Interviewer: The target is E3 ubiquitin-protein ligase TRIM39-like, from Testudines: MPECITSQNSMPRCEKGKFQQPKEISPELEEQISGFSQKTIVLSETLRKFKANVTLDPDMAHPILILSANRKSVRWGDTWQDLPNTPERFDTELCVLGCEGFTSGRHCWEVEVGAGQYWSVGVARESVGRKGEISHSPEGGIWAVGWCWGGQFRALTSPVTPLPLSRVPSRIRVCLDCDRGQVTFIDAGDEAPIFTFPPGSVPGERIQPWLWVEPGSQLRLCP

The starting minibinder is: QKLEEITKQIEEIAKIKDKDEFVEALEKLFEENVNSDQKQNILKLLKKFNNADDLSEEDAEKQRTKFYRLSAAFLQHEAKKQ

Here is the predicted structure of the unmutated complex.
């Protein structure tokens, strides 16, 4: 088991990280650099190691949603697009899945909050319902934080878990550990945890990024 | 033709100030013009938007405006499908 010495040093492009690339350094110098600096370096190395390149799937998106040409952002479009109502397309819930699905290992990606207040960010099981209303909860196959139809900022547990308004992020990191069945939400701006669904919460089937937006809201996957 | 008539009805509904009267008018327009199974799903969302209790009056007005936009887009799409 490696000591906490060298898991250093990369941040995604959306994050304004402060990086250094220390070589092997003495225990005394590590202590002097402080836990703060060392933790920042370790977190940036871990993020770089597990970063997934996520894009949004236009074949599954609700027909009111507009995806950008590079499939990295989603917003409300005000025109119900004439798209095929295939079995995989959401026809009621204002959401879209990522193209990538995960069955094993650890994966992280970041979502920047653009315009608007009412959004949710998380993951969904591949078998999540597509037609009609879907429970925004683990029972419905969704593990997320956000607002979903108003109210206060919260984790979408059953029953919901209110979260402090001081924890509303402008950039949110989603960290999925398929092997533990765990998903963690972190404020990418200050590296503080927002909420963690405990180990065993997320099933072993294929799990995809999940974004939900209301009119006036926009979300963007960070490069 | 049908799209033009529905658009005019939507524009009249947008002028309704009372939130319950607004919801009733949209619900009636859905019942008169939508034959698809999605009608009940959309109407259920309408009621959720109208009944969001923990919003300020300003935020509640913004939600009603957003729901109006969703309803209008859906009705116009259904009118184009025949």

Designer: Structures and binding effects here are all model predictions, so experiments might show something different.

Interviewer: Binder F49 has no steady target contact, and binder K66 rests against target P215. Do F49K and K66L impair binding?

Designer: No, predicted binding improves, and both carry forward. K49 makes no steady contact either, while L66 nestles among target W76, W149, E214 and P215. Leucine probably suits this largely nonpolar patch, though neither substitution is tested alone.

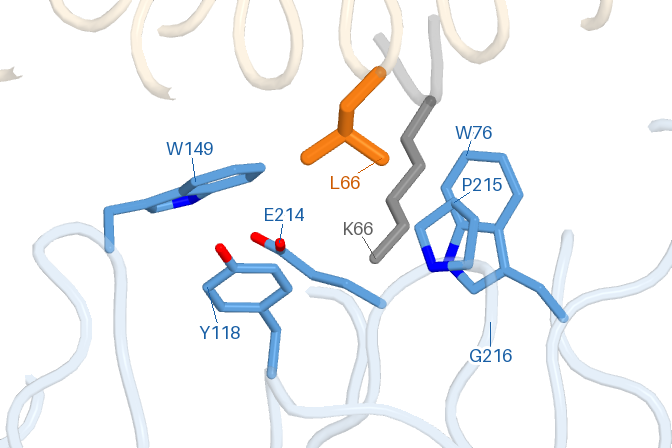
K66L beside target W76, W149, E214 and P215, with the old side chain gray, the new one orange and target residues blue. Dashes in these pictures mark polar contacts in a single prediction; the text counts only contacts that most of the models share.

Interviewer: Binder K62 touches target W149, and binder R69 touches target W76 and P215. Does the K62M, R69L variant bind more tightly than the best design so far?

Designer: No, much less tightly in the prediction. No reliable bound pose emerges, so contacts cannot explain why.

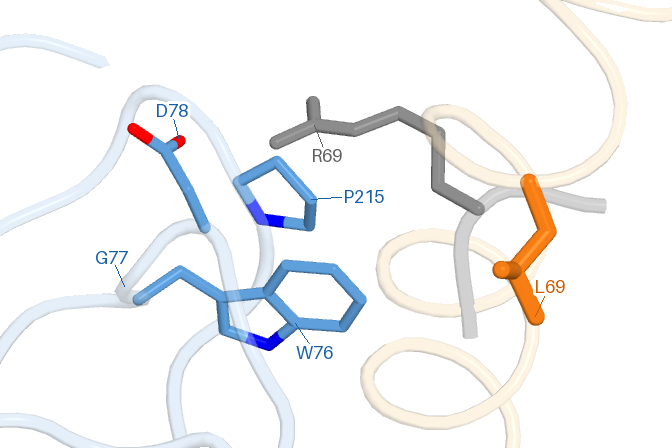
R69L laid onto the earlier design's pose, near target W76, D78 and P215.

Interviewer: Binder L70 lies against target I64, W76, W80 and L94, and binder F74 against target W80. Tell me what L70Y with F74Y does to affinity.

Designer: The pair raises predicted affinity and is kept. Y74 still meets target W80. Y70 sits among target W76, W80 and L94 and hydrogen-bonds to target H62 and the T92 backbone. That suggests a pocket suited to a ring with a polar tip, although Y74 may contribute too.

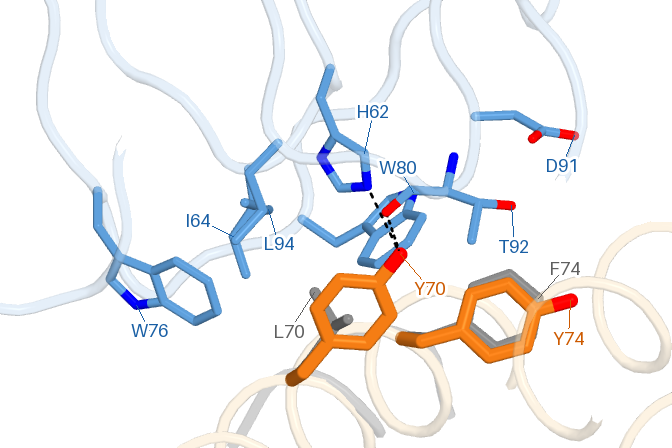
L70Y and F74Y with target H62, W76, W80, T92 and L94.

Interviewer: Binder K62 now touches target Y118 and W149, and binder Y74 touches target W80. Does the K62V, Y74M variant lose or gain affinity?

Designer: It loses a great deal of predicted affinity. V62 reaches only target Y118, and M74 stays on target W80. Valine may be too short, and methionine may match tryptophan less well than a ring does.

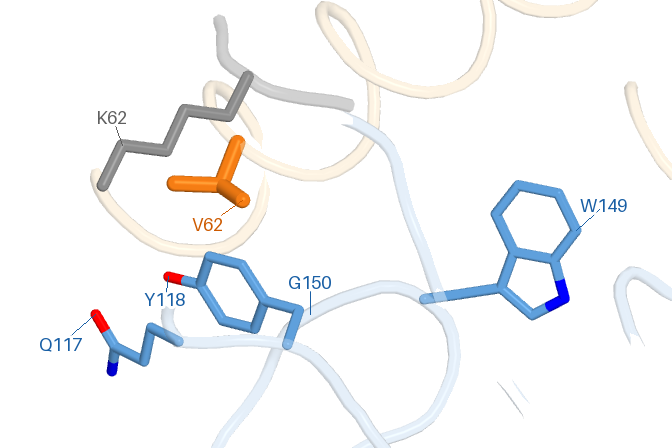
K62V with target Y118 and W149.

Interviewer: Binder L55, in a loop, touches target W149. Binder Y70 fills its pocket, and binder A73 meets target I64 and W80. Assume L55F, Y70Q and A73G are introduced. Is binding predicted to drop?

Designer: Yes, it is predicted to drop sharply, leaving no dependable pose. Glutamine lacks the ring and glycine can loosen a helix, but the cause is unresolved.

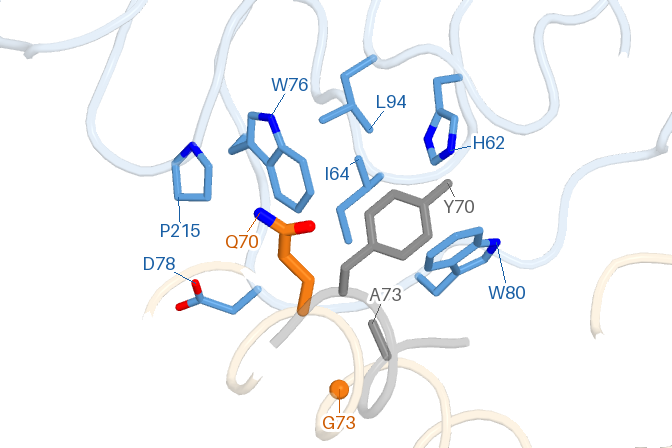
Y70Q and A73G with target H62, I64, W76 and W80.

Interviewer: Binder I42 grazes target W80 and T92, binder L66 contacts target W76, E214 and P215, and binder R69 forms a salt bridge with target D78. Judge the I42L, L66M, R69H variant: does binding drop?

Designer: No, computed binding holds about steady, and the best design so far stands. L42 meets target T92, M66 reaches target L94, W149 and W212, and H69 loses the salt bridge. Added packing may offset the lost charge pair.

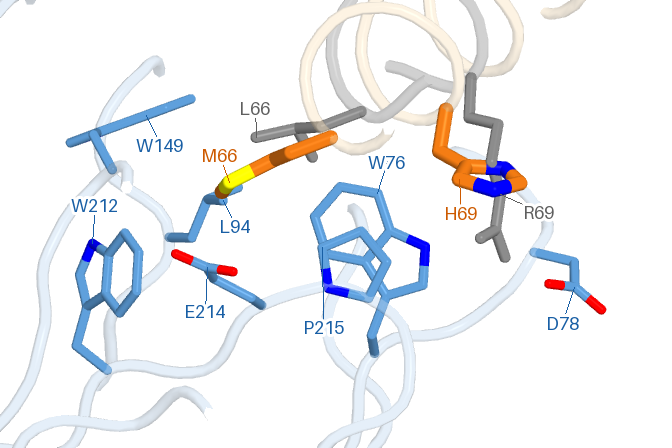
L66M and R69H with target D78, L94, W149, W212 and P215.

Interviewer: Binder Q38, on helix 3, hydrogen-bonds to the backbone of target D91, while binder Y74 leans on target W80. Do Q38K and Y74F impair binding?

Designer: Yes, predicted binding is impaired. F74 keeps the tryptophan contact, but K38 only brushes target N85 and D91. The missing backbone bond is a plausible cause.

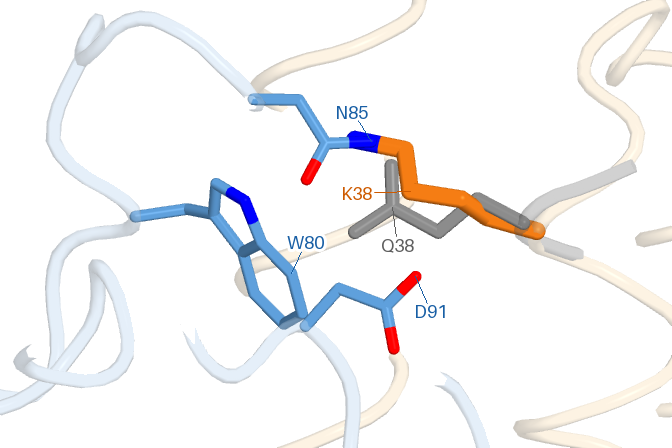
Q38K with target W80, N85 and D91.

Interviewer: On helix 4, binder K62 touches target Y118 and W149, binder R69 pairs with target D78, and binder Y74 meets target W80. Does the K62F, R69K, Y74F variant bind more tightly?

Designer: Yes, more tightly as modelled, and all three carry forward. F62 lies against target Y118, E214 and P215, K69 retains the salt bridge, and F74 stays on the tryptophan. Binder K49 also gains a salt bridge with target E214. The new ring at 62 plausibly helps, though its share is not isolated.

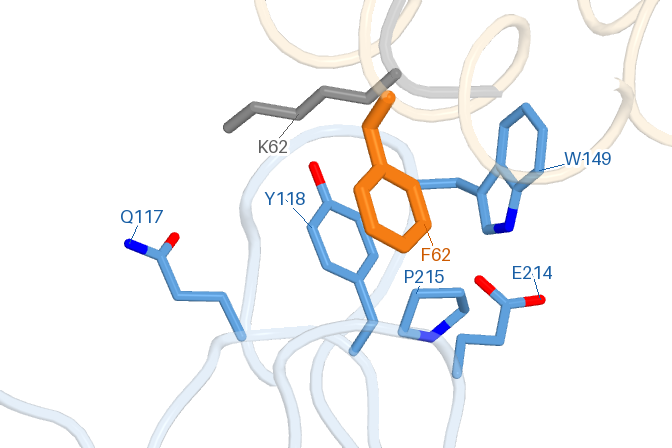
K62F with target Y118, W149, E214 and P215.

Interviewer: Binder L45 contacts target T92 and E133, binder E58 skims target Y118, and binder Y70 bonds to target H62 and T92. Does the L45A, E58Y, Y70I variant lose or gain affinity?

Designer: Predicted affinity falls heavily, with no trustworthy pose to inspect. Alanine offers less surface and isoleucine cannot make tyrosine's hydrogen bonds, so either could matter, as could E58Y.

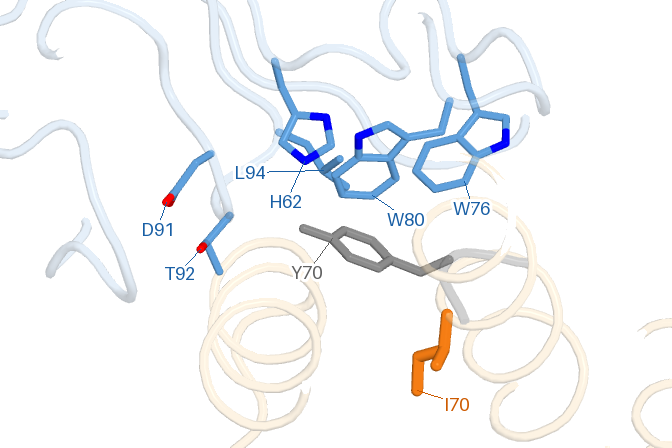
Y70I laid onto the earlier design's pose, among target H62, W76, W80 and T92.

Interviewer: Starting from those same binder L45 and Y70 contacts, assume L45K and Y70I are introduced. Is binding predicted to drop?

Designer: Yes, a steep drop is predicted, again without a credible pose. The shared Y70I is a suspect, but binder position 45 changes both times too.

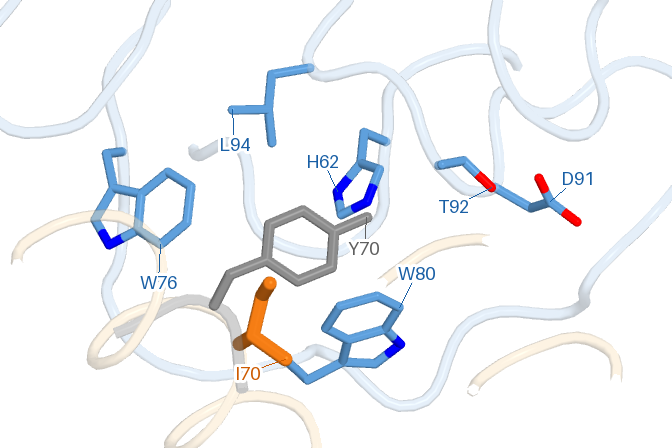
Y70I laid onto the earlier design's pose, beside target H62, T92 and L94.

Interviewer: Binder F62 touches target Y118, E214 and P215, binder Y70 occupies its pocket, and binder A73 meets target W80. Judge the F62M, Y70R, A73S variant: does binding drop?

Designer: Yes, computed binding drops greatly. M62 retains only target Y118, and S73 bonds to the backbone of target D78, which loses its salt bridge. R70 keeps the target T92 bond and L94 contact but loses target H62, W76 and W80. A hydrogen bond probably cannot replace the aromatic packing.

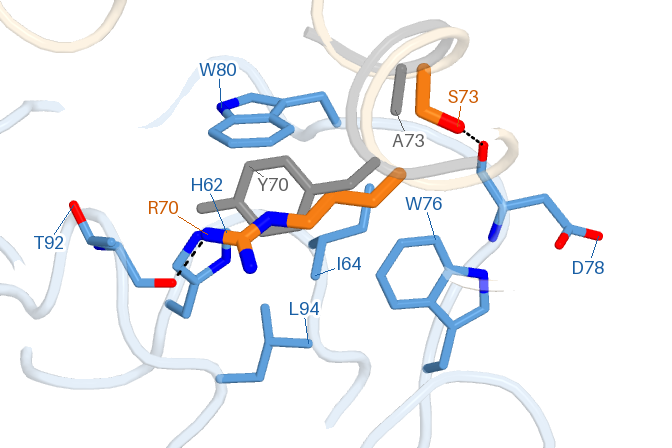
Y70R and A73S with target H62, W76, D78, W80 and T92.

Interviewer: Binder Q38 bonds to the target D91 backbone, and binder H77 rests on target W80. With Q38Y and H77A, does binding drop?

Designer: Yes, by a large predicted margin. Y38 touches target P63, W80, N85 and D91 and bonds to the target L83 backbone instead, while A77 still meets the tryptophan. Losing the D91 bond or the histidine ring may matter, but the contacts do not clearly explain so large a fall.

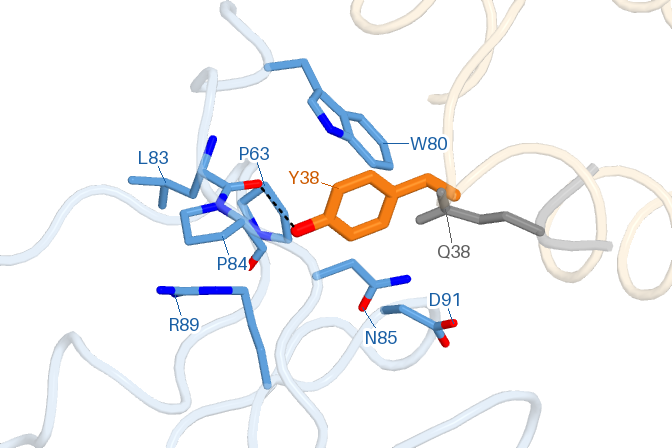
Q38Y with target P63, W80, L83, N85 and D91.

Interviewer: Binder K17, in a loop, has no steady target contact. Binder K49 meets target W149 and E214, and binder D59 bonds to target Y118 and the G150 backbone. Do K17E, K49F and D59E impair binding?

Designer: No, predicted binding improves, and all three are kept. Neither E17 nor F49 steadily touches the target, and E59 trades its bonds for contact with target G151. Meanwhile binder L45 and Y70 reach target W149, and binder Q63 bonds to its backbone. A better fit around that tryptophan is possible, but no single substitution can be credited.

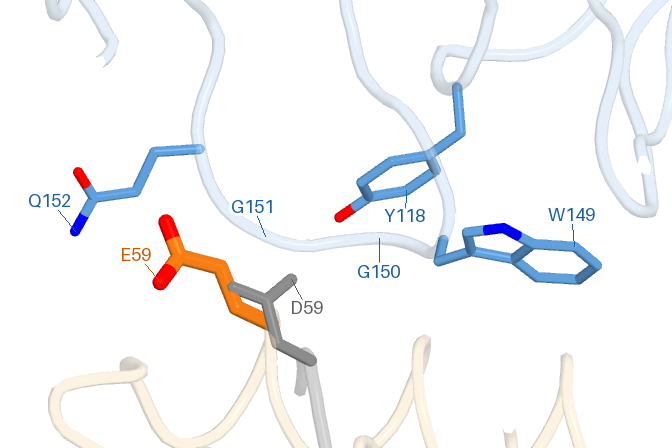
D59E with target Y118, W149, G150 and G151.

Interviewer: Binder Q38 holds the target D91 backbone, and binder F62 lies against target Y118 and E214. Does the Q38S, F62K variant bind more tightly than the best design so far?

Designer: No, less tightly as predicted. S38 hydrogen-bonds to target D91, and K62 forms a salt bridge with target E214, but binder K69 loses its own with target D78. The new polar contacts may not repay the packing that glutamine and phenylalanine provide.

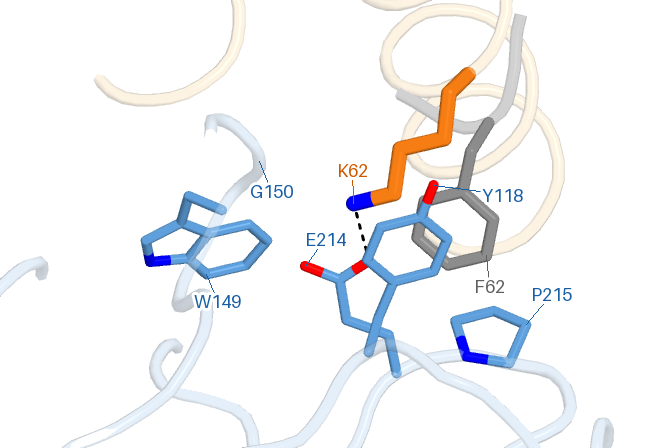
F62K with target Y118, W149 and E214.

Interviewer: Binder N41 touches target G132, binder L45 touches target T92, E133 and W149, and binder F74 touches target W80. Tell me what N41Y, L45F and F74M do to affinity.

Designer: They lower predicted affinity greatly, and the pose shifts. Y41 meets target T92, E93 and E133, F45 only grazes target E133, and M74 stays on the tryptophan. Target E133 also swaps its salt bridge from binder K48 to K44. Two bulky rings may push helix 3 out of place.

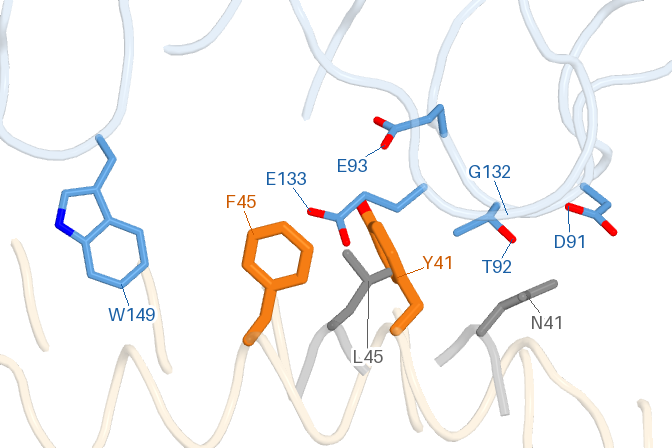
N41Y and L45F with target T92, E93, G132, E133 and W149.

Interviewer: Which design is best overall?

Designer: The one carrying K17E, D59E, K62F, K66L, R69K and L70Y, with positions 49 and 74 back at phenylalanine. It is predicted to bind far better than the start, with a confidently modelled interface.

Its sequence is: QKLEEITKQIEEIAKIEDKDEFVEALEKLFEENVNSDQKQNILKLLKKFNNADDLSEEEAEFQRTLFYKYSAAFLQHEAKKQ

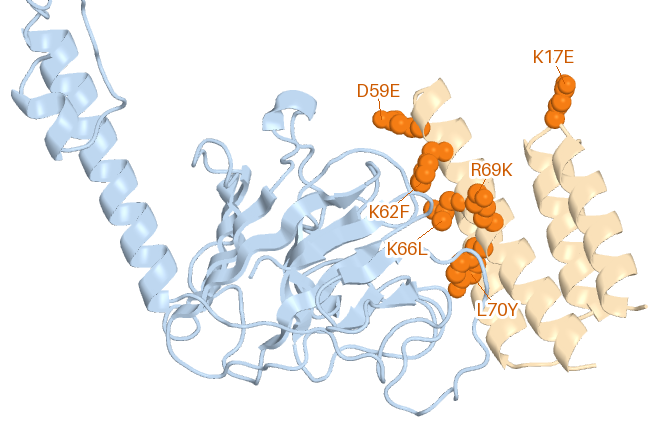
The whole final complex, with the target pale blue, the binder pale orange and side chains that differ from the start as orange spheres.

Interviewer: What does this target want from a binder?

Designer: The predictions favor a largely nonpolar face on helix 4 against target W76, W80 and W149. At its center, binder Y70 combines ring packing with hydrogen bonds to target H62 and T92. Around it, they favor phenylalanine at binder position 62, leucine or perhaps methionine at 66, an aromatic ring at 74, and lysine or arginine at 69, facing target D78. On helix 3, they favor binder Q38 for the target D91 backbone, with binder L45 and K48 beside target E133.

They disfavor variants that replace binder Y70, L45 or Q38, or put methionine at 62 or 74. Because the substitutions come in groups, each of these preferences is an inference.